The starting design was a 113-residue nanobody, modelled against a DUF4783 domain-containing protein from Fibrella aquatilis.

The target sequence: MLLITLPSLTLDNDINVLIISSVKAGKAAPLATYFDKQIELKIDALQVDYTTVSARQAELILGTFFRKYPPYRFEYIYKGGSGNLLYRTGSYYTGEDHYQVYVLMHRRADKRVVIHSLQFRKA

The starting nanobody: DVQLQASGGGSVQAGGSLRLSCVASQNISKFNLLGWYRQVPGSQRERVALIAVDATLLAGSVEGRFTISRDNAKNSIYLQMNNLKPEDSAVYYCRAMSRDSYWGQGTQVTVSS

Predicted complex (target, then binder):
């Protein structure tokens, strides 16, 4: 009964699969498909801390990060949210470094989910 | 804007095989997630097989029996179903997703014991 009445959980699960697969592959373009027009972007390794940046610039910066710090392991840790806000965290491993990944998403009125904030913080 | 046409369903005896096809009206190379889902009346639509970015994922219940594939030149997604069981009976839906999500109309698979 609960699972039948929550089609948004199905969409959330598939978006999670796409996020995990994109990060594990080190591919920015699939992930950037879900960027809002402007997002918050923080990447400690690149000293990037933009409150707002365009989706295209965010994709390019993230692509640079993935190429310079390629992932060998990504572990999805936490899924949360309230109302139209969806929050995801994971652990990103590259070389001898570890980054905590934070993804904040917003469900729009048309039911599309967009990434509003993406952060790679040095653990 | 993107239409998906699913076909290949039918009735088969347990242990048999079917191949489902899904033809897209546009180039499927632009989608980040392609997949097959199934639904039994009164249940939530469940994931069967996905191609997501560089990864292929299968539901545990079909692992070793089902194979998902794509043919970009034919704008087509396939599900090869071998060693079918009565619990595989469902309507099978294909999906293509990038920013937007598109669903096929479904094709019925019925497996008799």
């Amino acid at each position: 009964m609960l699972l039948i009445t929550l089609p948004s959980l199905t969409l959330d699960n598939d978006i999670n699969v796409l996020i995990i697969s994109s990060v594990k592959a080190g591919k920015a373009a699939p992930l950037a498909t879900y960027f809002d027009k402007q997002i918050e972007l923080k990447i400690d390794a690149l000293q990037v801390d933009y409150t707002t940046v365009s989706a295209r610039q965010a994709e390019l910066i993230l692509g640079t990060f993935f190429r310079k710090y390629p992932p060998y392991r990504f572990e999805y840790i936490y899924k949360g949210g309230s109302g139209n806000l969806l929050y995801r965290t994971g652990s990103y491993y590259t070389g001898e470094d570890h980054y905590q990944v934070y993804v904040l998403m917003h469900r729009r009125a048309d039911k599309r989910v967009v990434i509003h904030s993406l952060q790679f913080r040095k653990a | 804007d993107v239409q998906l046409q699913a076909s290949g369903g039918g009735s088969v005896q347990a242990g048999g095989s079917l191949r489902l096809s899904c033809v897209a009206s546009q180039n499927i190379s632009k989608f980040n997630l392609l997949g097959w889902y199934r639904q039994v009346p009164g249940s939530q639509r469940e994931r069967v097989a996905l191609i997501a970015v560089d990864a292929t994922l299968l539901a545990g219940s079909v692992e070793g029996r089902f194979t998902i594939s794509r043919d970009n030149a034919k704008n087509s997604i396939y599900l090869q179903m071998n060693n079918l069981k009565p619990e595989d009976s469902a309507v099978y839906y294909c999906r293509a997703m990038s920013r937007d999500s598109y669903w096929g109309q479904g094709t019925q698979v019925t497996v008799s014991s």

Nothing was measured in a lab, so every structure and outcome here is a computed prediction. Residues are numbered sequentially along each chain, without antibody numbering.

The nanobody sat against a largely helical face of the target. Its framework residues Y37 and R47 joined R95 and M97 of CDR3 around the target's D14. In CDR1, N32 and L33 rested on the target's L18, while V53 and D54 of CDR2 covered the stretch from S21 to P30. Further along CDR3, S98 reached the target's Y34, and D100 paired with its R112.

Each mutant was made from the best design so far, which we'll call the parent, and compared with it.

## Mutant 1: D54M and D100N

The affinity of the D54M and D100N mutant was predicted to sink far below the parent's. The binder's D54 had formed a salt bridge with K27 in a target loop, and D100 another with R112 on a target strand. With both negative charges gone, no reliable binding arrangement emerged, though the damage couldn't be divided between the mutations.

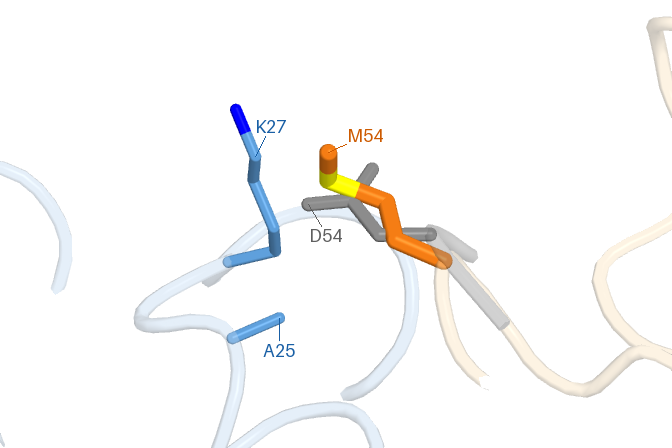
D54M near the target's A25 and K27, with the old side chain gray, the new one orange and target residues blue. Here and below, any dashes link polar atoms that lie close in one sampled model; a bond that most other predictions lack is treated as absent in the text.

## Mutant 2: R95L and D100E

What R95L and D100E produced was much weaker predicted binding. In CDR3, the binder's R95 had paired with the target's D14, which leucine cannot do. Glutamate kept the charge at position 100 but lengthened its reach. The model couldn't place this mutant with any certainty, and the lost bridge to D14 was a plausible contributor.

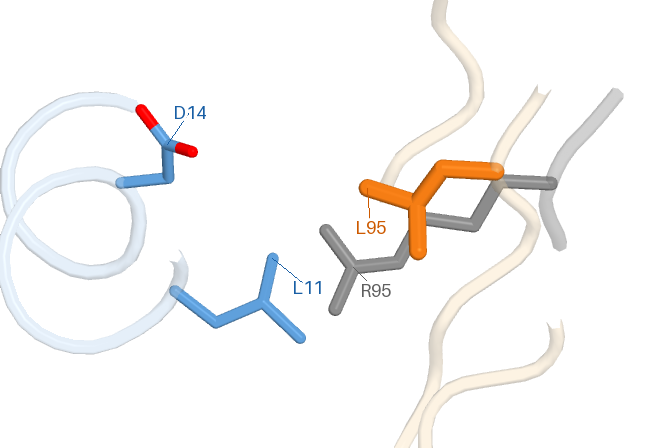
R95L beside the target's L11 and D14.

## Mutant 3: A52Q and M97V

With A52Q and M97V in place, the binder fell far short of the parent in the prediction. Its small A52, in CDR2, had just grazed the target's V17 and S21, while M97 lay against D14. Glutamine may have crowded the helix, or the shorter, branched valine may have left a gap. No dependable complex was found to settle the question.

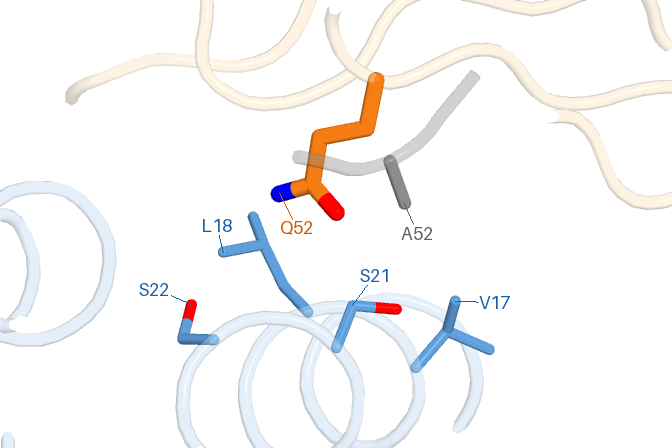
A52Q laid onto the earlier design's pose, with the target's V17, L18, S21 and S22.

## Mutant 4: D54N and A55S

The computed outcome of D54N and A55S was a clear loss. The binder's N54 still lay against the target's A25, but the salt bridge to K27 was gone. S55 merely brushed the target's S21, as alanine had. Asparagine keeps roughly the shape of aspartate without its charge, so the missing charge was the likelier explanation.

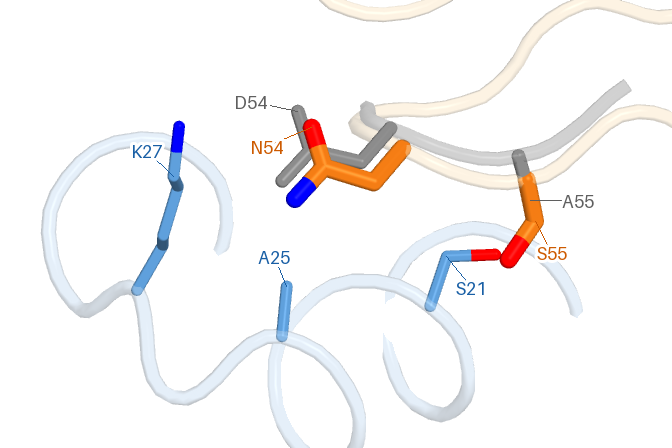
D54N and A55S with the target's S21, A25 and K27.

## Mutant 5: S98T and R99P

Predicted affinity for the S98T and R99P mutant dropped far beneath the parent's. The binder's S98 had made a backbone hydrogen bond with the target's Y34, and R99 had sat near the like-charged R108. Proline removed that repulsion, but it restricts the backbone, and threonine adds a branch next door. The pair may have distorted CDR3, although the placement was too uncertain to show it.

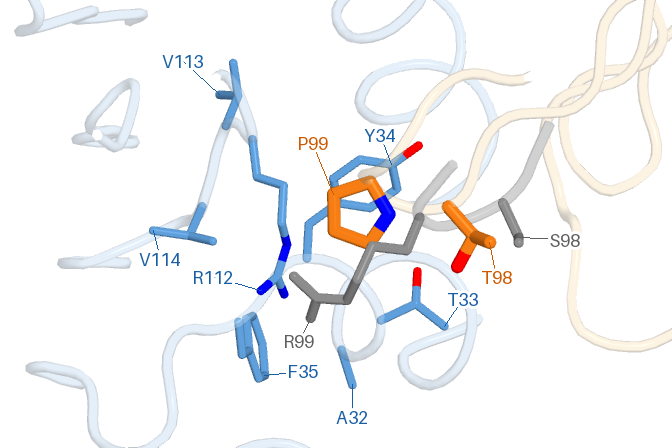
S98T and R99P near the target's A32 to F35 and R112 to V114.

## Mutant 6: L33V and R99Y

L33V with R99Y produced far weaker binding in the model, and no trustworthy pose. The binder's L33 had made a hydrophobic contact with the target's L18, which the shorter valine might struggle to reach. Tyrosine removed the positive charge near the target's R108 but brought in a bulky ring. Either mutation could have been responsible.

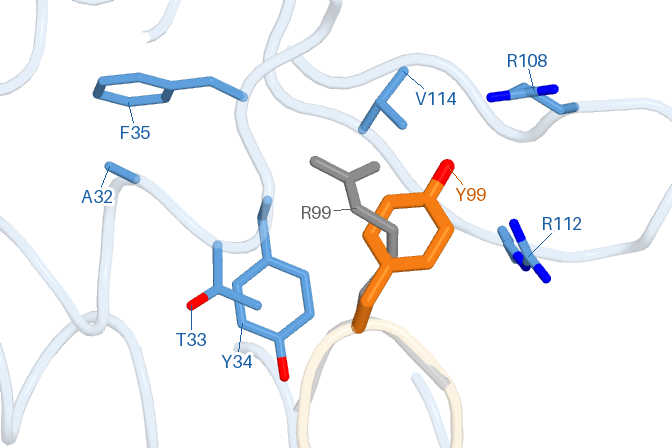
R99Y laid onto the earlier design's pose, with the target's A32 to F35, R108, R112 and V114.

## Mutant 7: N32R and R95Q

Carrying N32R and R95Q, the binder was predicted to underperform the parent badly. Its N32 had nestled against the target's L18 and P30 and hydrogen-bonded to T33, a spot that may be too snug for arginine. Glutamine at 95 also gave up the charge that had paired with the target's D14. The nanobody no longer settled into a convincing position.

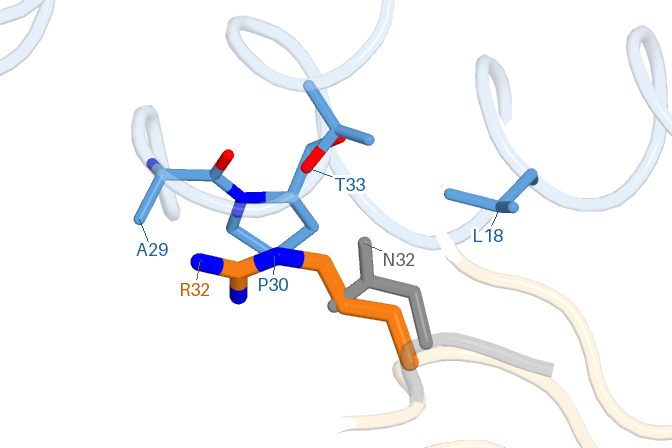
N32R laid onto the earlier design's pose, with the target's L18, A29, P30 and T33.

## Mutant 8: N32Y and D54Y

For engagement of the target, N32Y and D54Y meant a large predicted loss. Aromatic rings replaced small polar side chains in CDR1 and CDR2, which had supplied the hydrogen bond to the target's T33 and the salt bridge to K27. With no firm model of the complex, extra bulk and lost charge both remained possible causes.

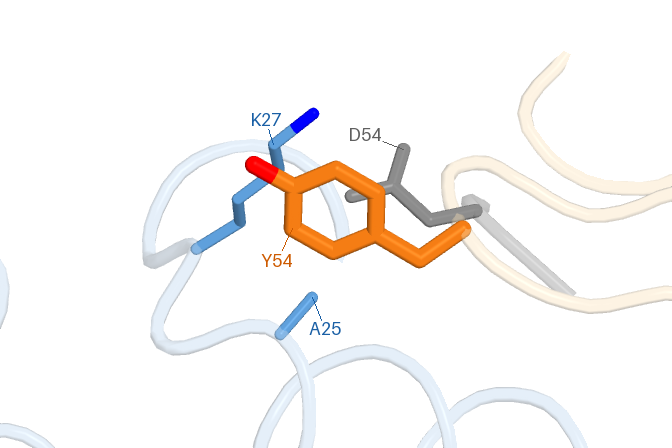
D54Y laid onto the earlier design's pose, with the target's A25 and K27.

## Mutant 9: N32Y and R95V

The N32Y and R95V mutant's computed affinity also fell far below the parent's, with its placement unresolved. This time the binder kept D54, but its short, nonpolar V95 offered nothing to the charge on the target's D14. Tyrosine at 32 had now appeared in two heavy losses, although each had also removed a salt bridge, so the ring itself couldn't be blamed.

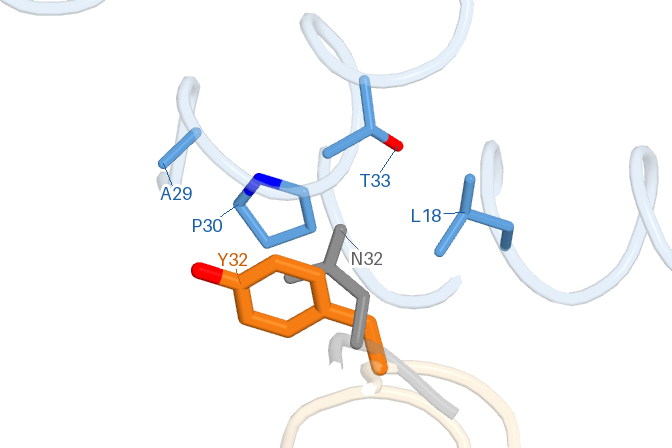
N32Y among the target's L18, A29, P30 and T33.

## Mutant 10: L50I and R95L

What L50I and R95L gave was plainly weaker predicted binding. Here the complex stayed interpretable. In CDR2, I50 leaned on the target's V17, which leucine had only skimmed, and the binder's Y37 picked up the target's T10. But L95 hardly reached D14, and the new contacts apparently failed to make up for that salt bridge.

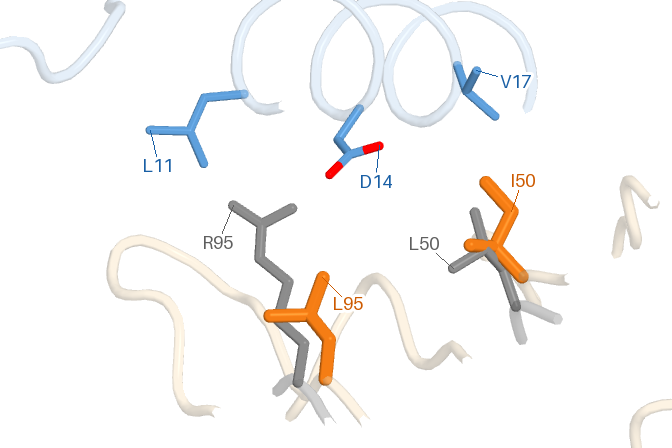
L50I and R95L with the target's L11, D14 and V17.

## Mutant 11: R95K and R99K

With R95K and R99K in place, the binder clearly outperformed the parent in the prediction. Its K95 preserved the salt bridge to the target's D14. K99 lay against the target's R112, and the close approach to the like-charged R108 was gone. Keeping an attraction while easing a repulsion could explain the gain, though neither lysine was tried alone. Both were carried forward in the new parent.

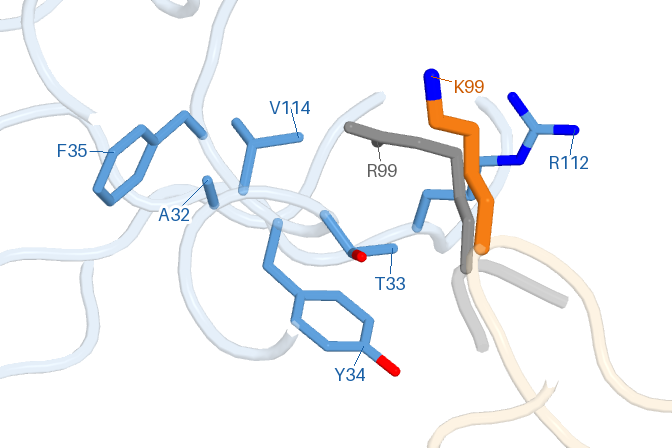
R99K near the target's A32 to F35, R112 and V114.

## Mutant 12: L57F and D100G

The modelled outcome of L57F and D100G was a distinct loss. In CDR2, F57 met the target's V17, whereas leucine had met L6. Glycine, having no side chain, gave up the bridge to the target's R112. The binder's L50 gained V17, but D54 slipped from A25, M97 from L18 and K99 from R112. The interface seemed to have loosened in several places at once.

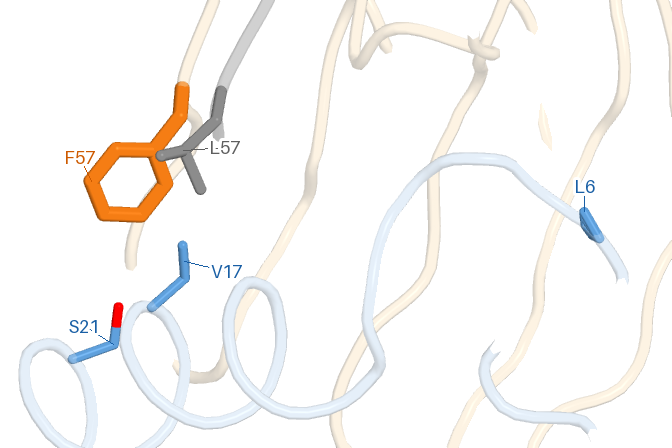
L57F with the target's L6, V17 and S21.

## Mutant 13: L58Y and S98K

The L58Y and S98K mutant's predicted affinity rose clearly above the parent's. The binder's K98 kept the backbone hydrogen bond with the target's Y34 and added contact with T33, perhaps through lysine's long carbon chain. Y58 made no lasting contact, where leucine had grazed the target's I4 and L6.

Elsewhere, the binder's N32 gained a hydrogen bond to Y34 and L50 settled against V17, while M97 left D14 and K99 left R112. The contacts pointed toward K98 without proving it responsible, and both mutations passed into the new parent.

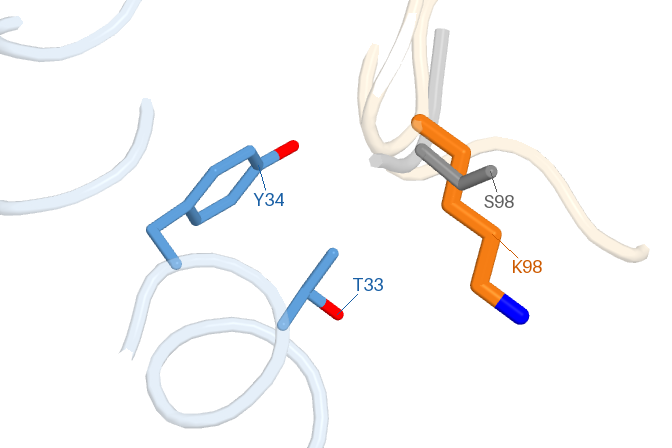
S98K beside the target's T33 and Y34.

## Mutant 14: L33N and K99N

L33N together with K99N produced much weaker computed binding, and no credible docking. In the parent, the binder's L33 had rested against the target's D14 and L18, and K99 against T33. Asparagine is polar, a poor partner for L18, and much shorter than lysine, so both contacts may have suffered.

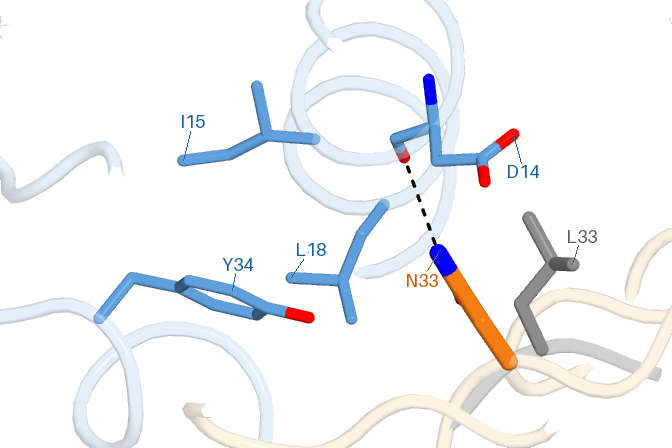
L33N with the target's D14, I15, L18 and Y34.

## Mutant 15: L50I and Y58F

With L50I and Y58F, the binder was expected to roughly match the parent, which was retained. Its I50 touched the target's V17 more lightly than leucine had, and R47 lost a hydrogen bond to the backbone of the target's N13. F58, like tyrosine, had no consistent partner. These small changes appeared to matter little.

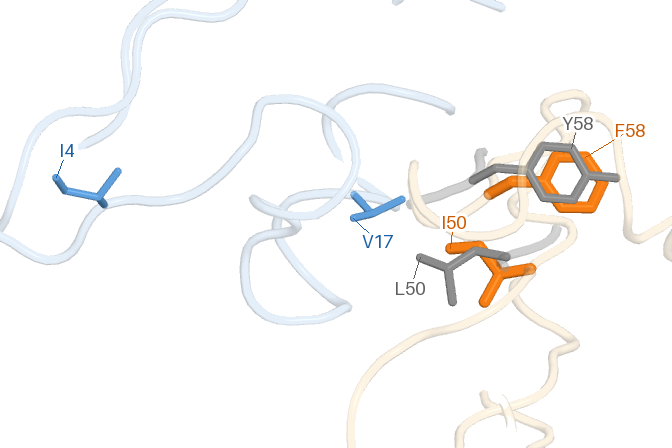
L50I and Y58F with the target's I4 and V17.

## Mutant 16: Y58F and D100Y

The predicted outcome of Y58F and D100Y was essentially no change, and the parent stayed. F58 again made no stable contact. The binder's Y100 traded the salt bridge for packing against the target's R112, a common pairing of aromatic ring and arginine. The pose shifted, bringing M97 onto the target's Y34 and K99 against R112 despite their like charges. The new packing may have offset the lost bridge.

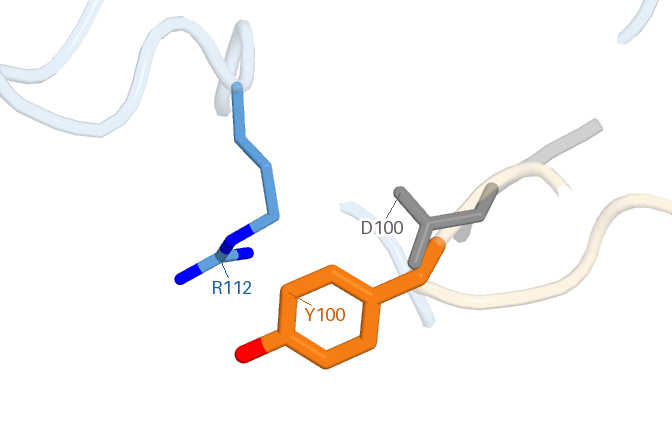
D100Y beside the target's R112.

## Mutant 17: L50I and Y58V

The modelled affinity of the L50I and Y58V mutant stayed about level with the parent's, so neither mutation was kept. The binder's I50 held the target's V17 and L57 joined it there, while R47 again lost its bond to the N13 backbone. V58 found no regular partner, suggesting that this position had little need of a ring.

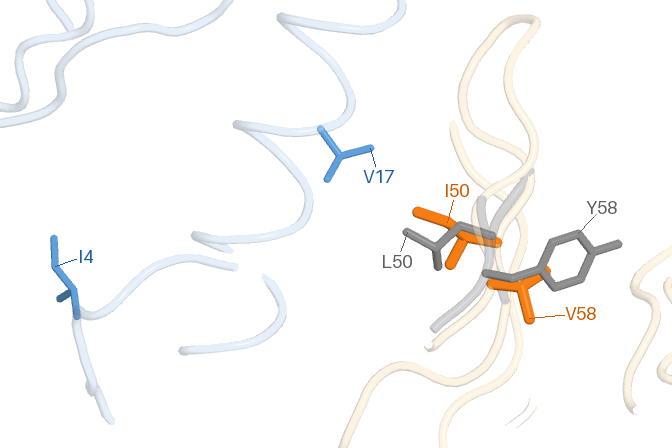
L50I and Y58V with the target's I4 and V17.

## Mutant 18: L33I and V53I

What L33I and V53I produced was far weaker predicted binding. The binder's I33 kept the target's L18 but lost D14, while I53 kept S21 and P30 and exchanged S22 for L18. Next door, D54 lost its packing against A25 and K27, and M97 moved from L18 to D14. A relocated branch and an added methyl group were apparently enough to upset a close fit.

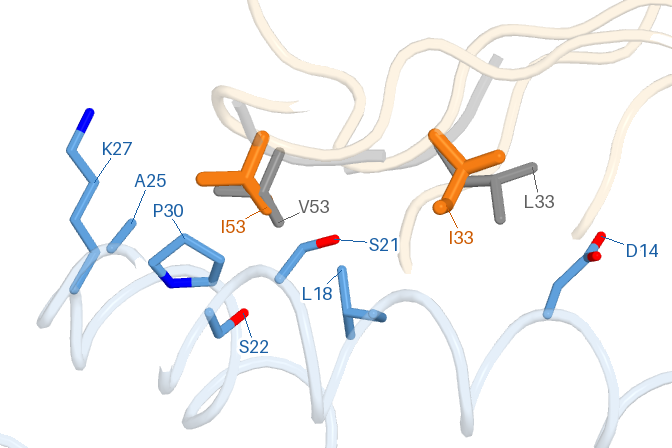
L33I and V53I with the target's D14, L18, S21, S22, A25, K27 and P30.

## Mutant 19: N32D and K95N

With N32D and K95N in place, the binder was computed to trail the parent by a wide margin, and its position became uncertain. N32 had hydrogen-bonded to the target's T33 and Y34. Aspartate lacks asparagine's donor group and would put a charge beside the nonpolar L18 and P30. N95, meanwhile, could form no salt bridge with the target's D14. Either change could have been costly.

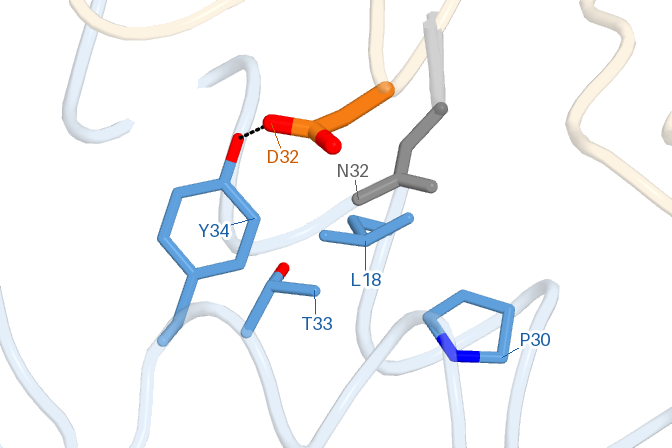
N32D with the target's L18, P30, T33 and Y34.

## The best design and its target

The best design was mutant 13, carrying L58Y, R95K, S98K and R99K. It was predicted to bind far better than the start, with a confidently modelled interface.

Its sequence: DVQLQASGGGSVQAGGSLRLSCVASQNISKFNLLGWYRQVPGSQRERVALIAVDATLYAGSVEGRFTISRDNAKNSIYLQMNNLKPEDSAVYYCKAMKKDSYWGQGTQVTVSS

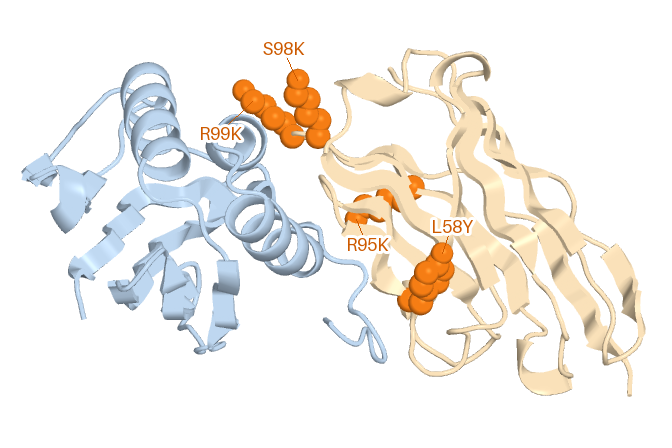
The final complex, with the target pale blue, the binder pale orange and the side chains that differ from the start as orange spheres.

So what did this target want? Because mutations always came in pairs, the lessons for single positions remain inferences. Most consistently, the predictions favored a positive charge at binder position 95, facing the target's D14 alongside Y37 and R47. Every mutant that removed it lost ground.

Along the helical face, they favored a close fit: N32 bonding to the target's T33 and Y34, L33 and M97 against L18, and V53 against S21, S22 and P30. A small A52 and a negative D54, paired with the target's K27, completed that surface. In CDR3, the favored design had lysines at 98 and 99 beside the target's T33, and kept the backbone bond to Y34.

There was more freedom elsewhere. Position 50 accepted leucine or isoleucine near the target's V17, position 58 took tyrosine, phenylalanine or valine, and position 100 could meet R112 with aspartate or tyrosine. The predictions argued against neutralizing 54 or 95, adding bulk or charge at 32, putting proline or glycine at 99 and 100 respectively, and reshaping L33 and V53, even with closely related side chains.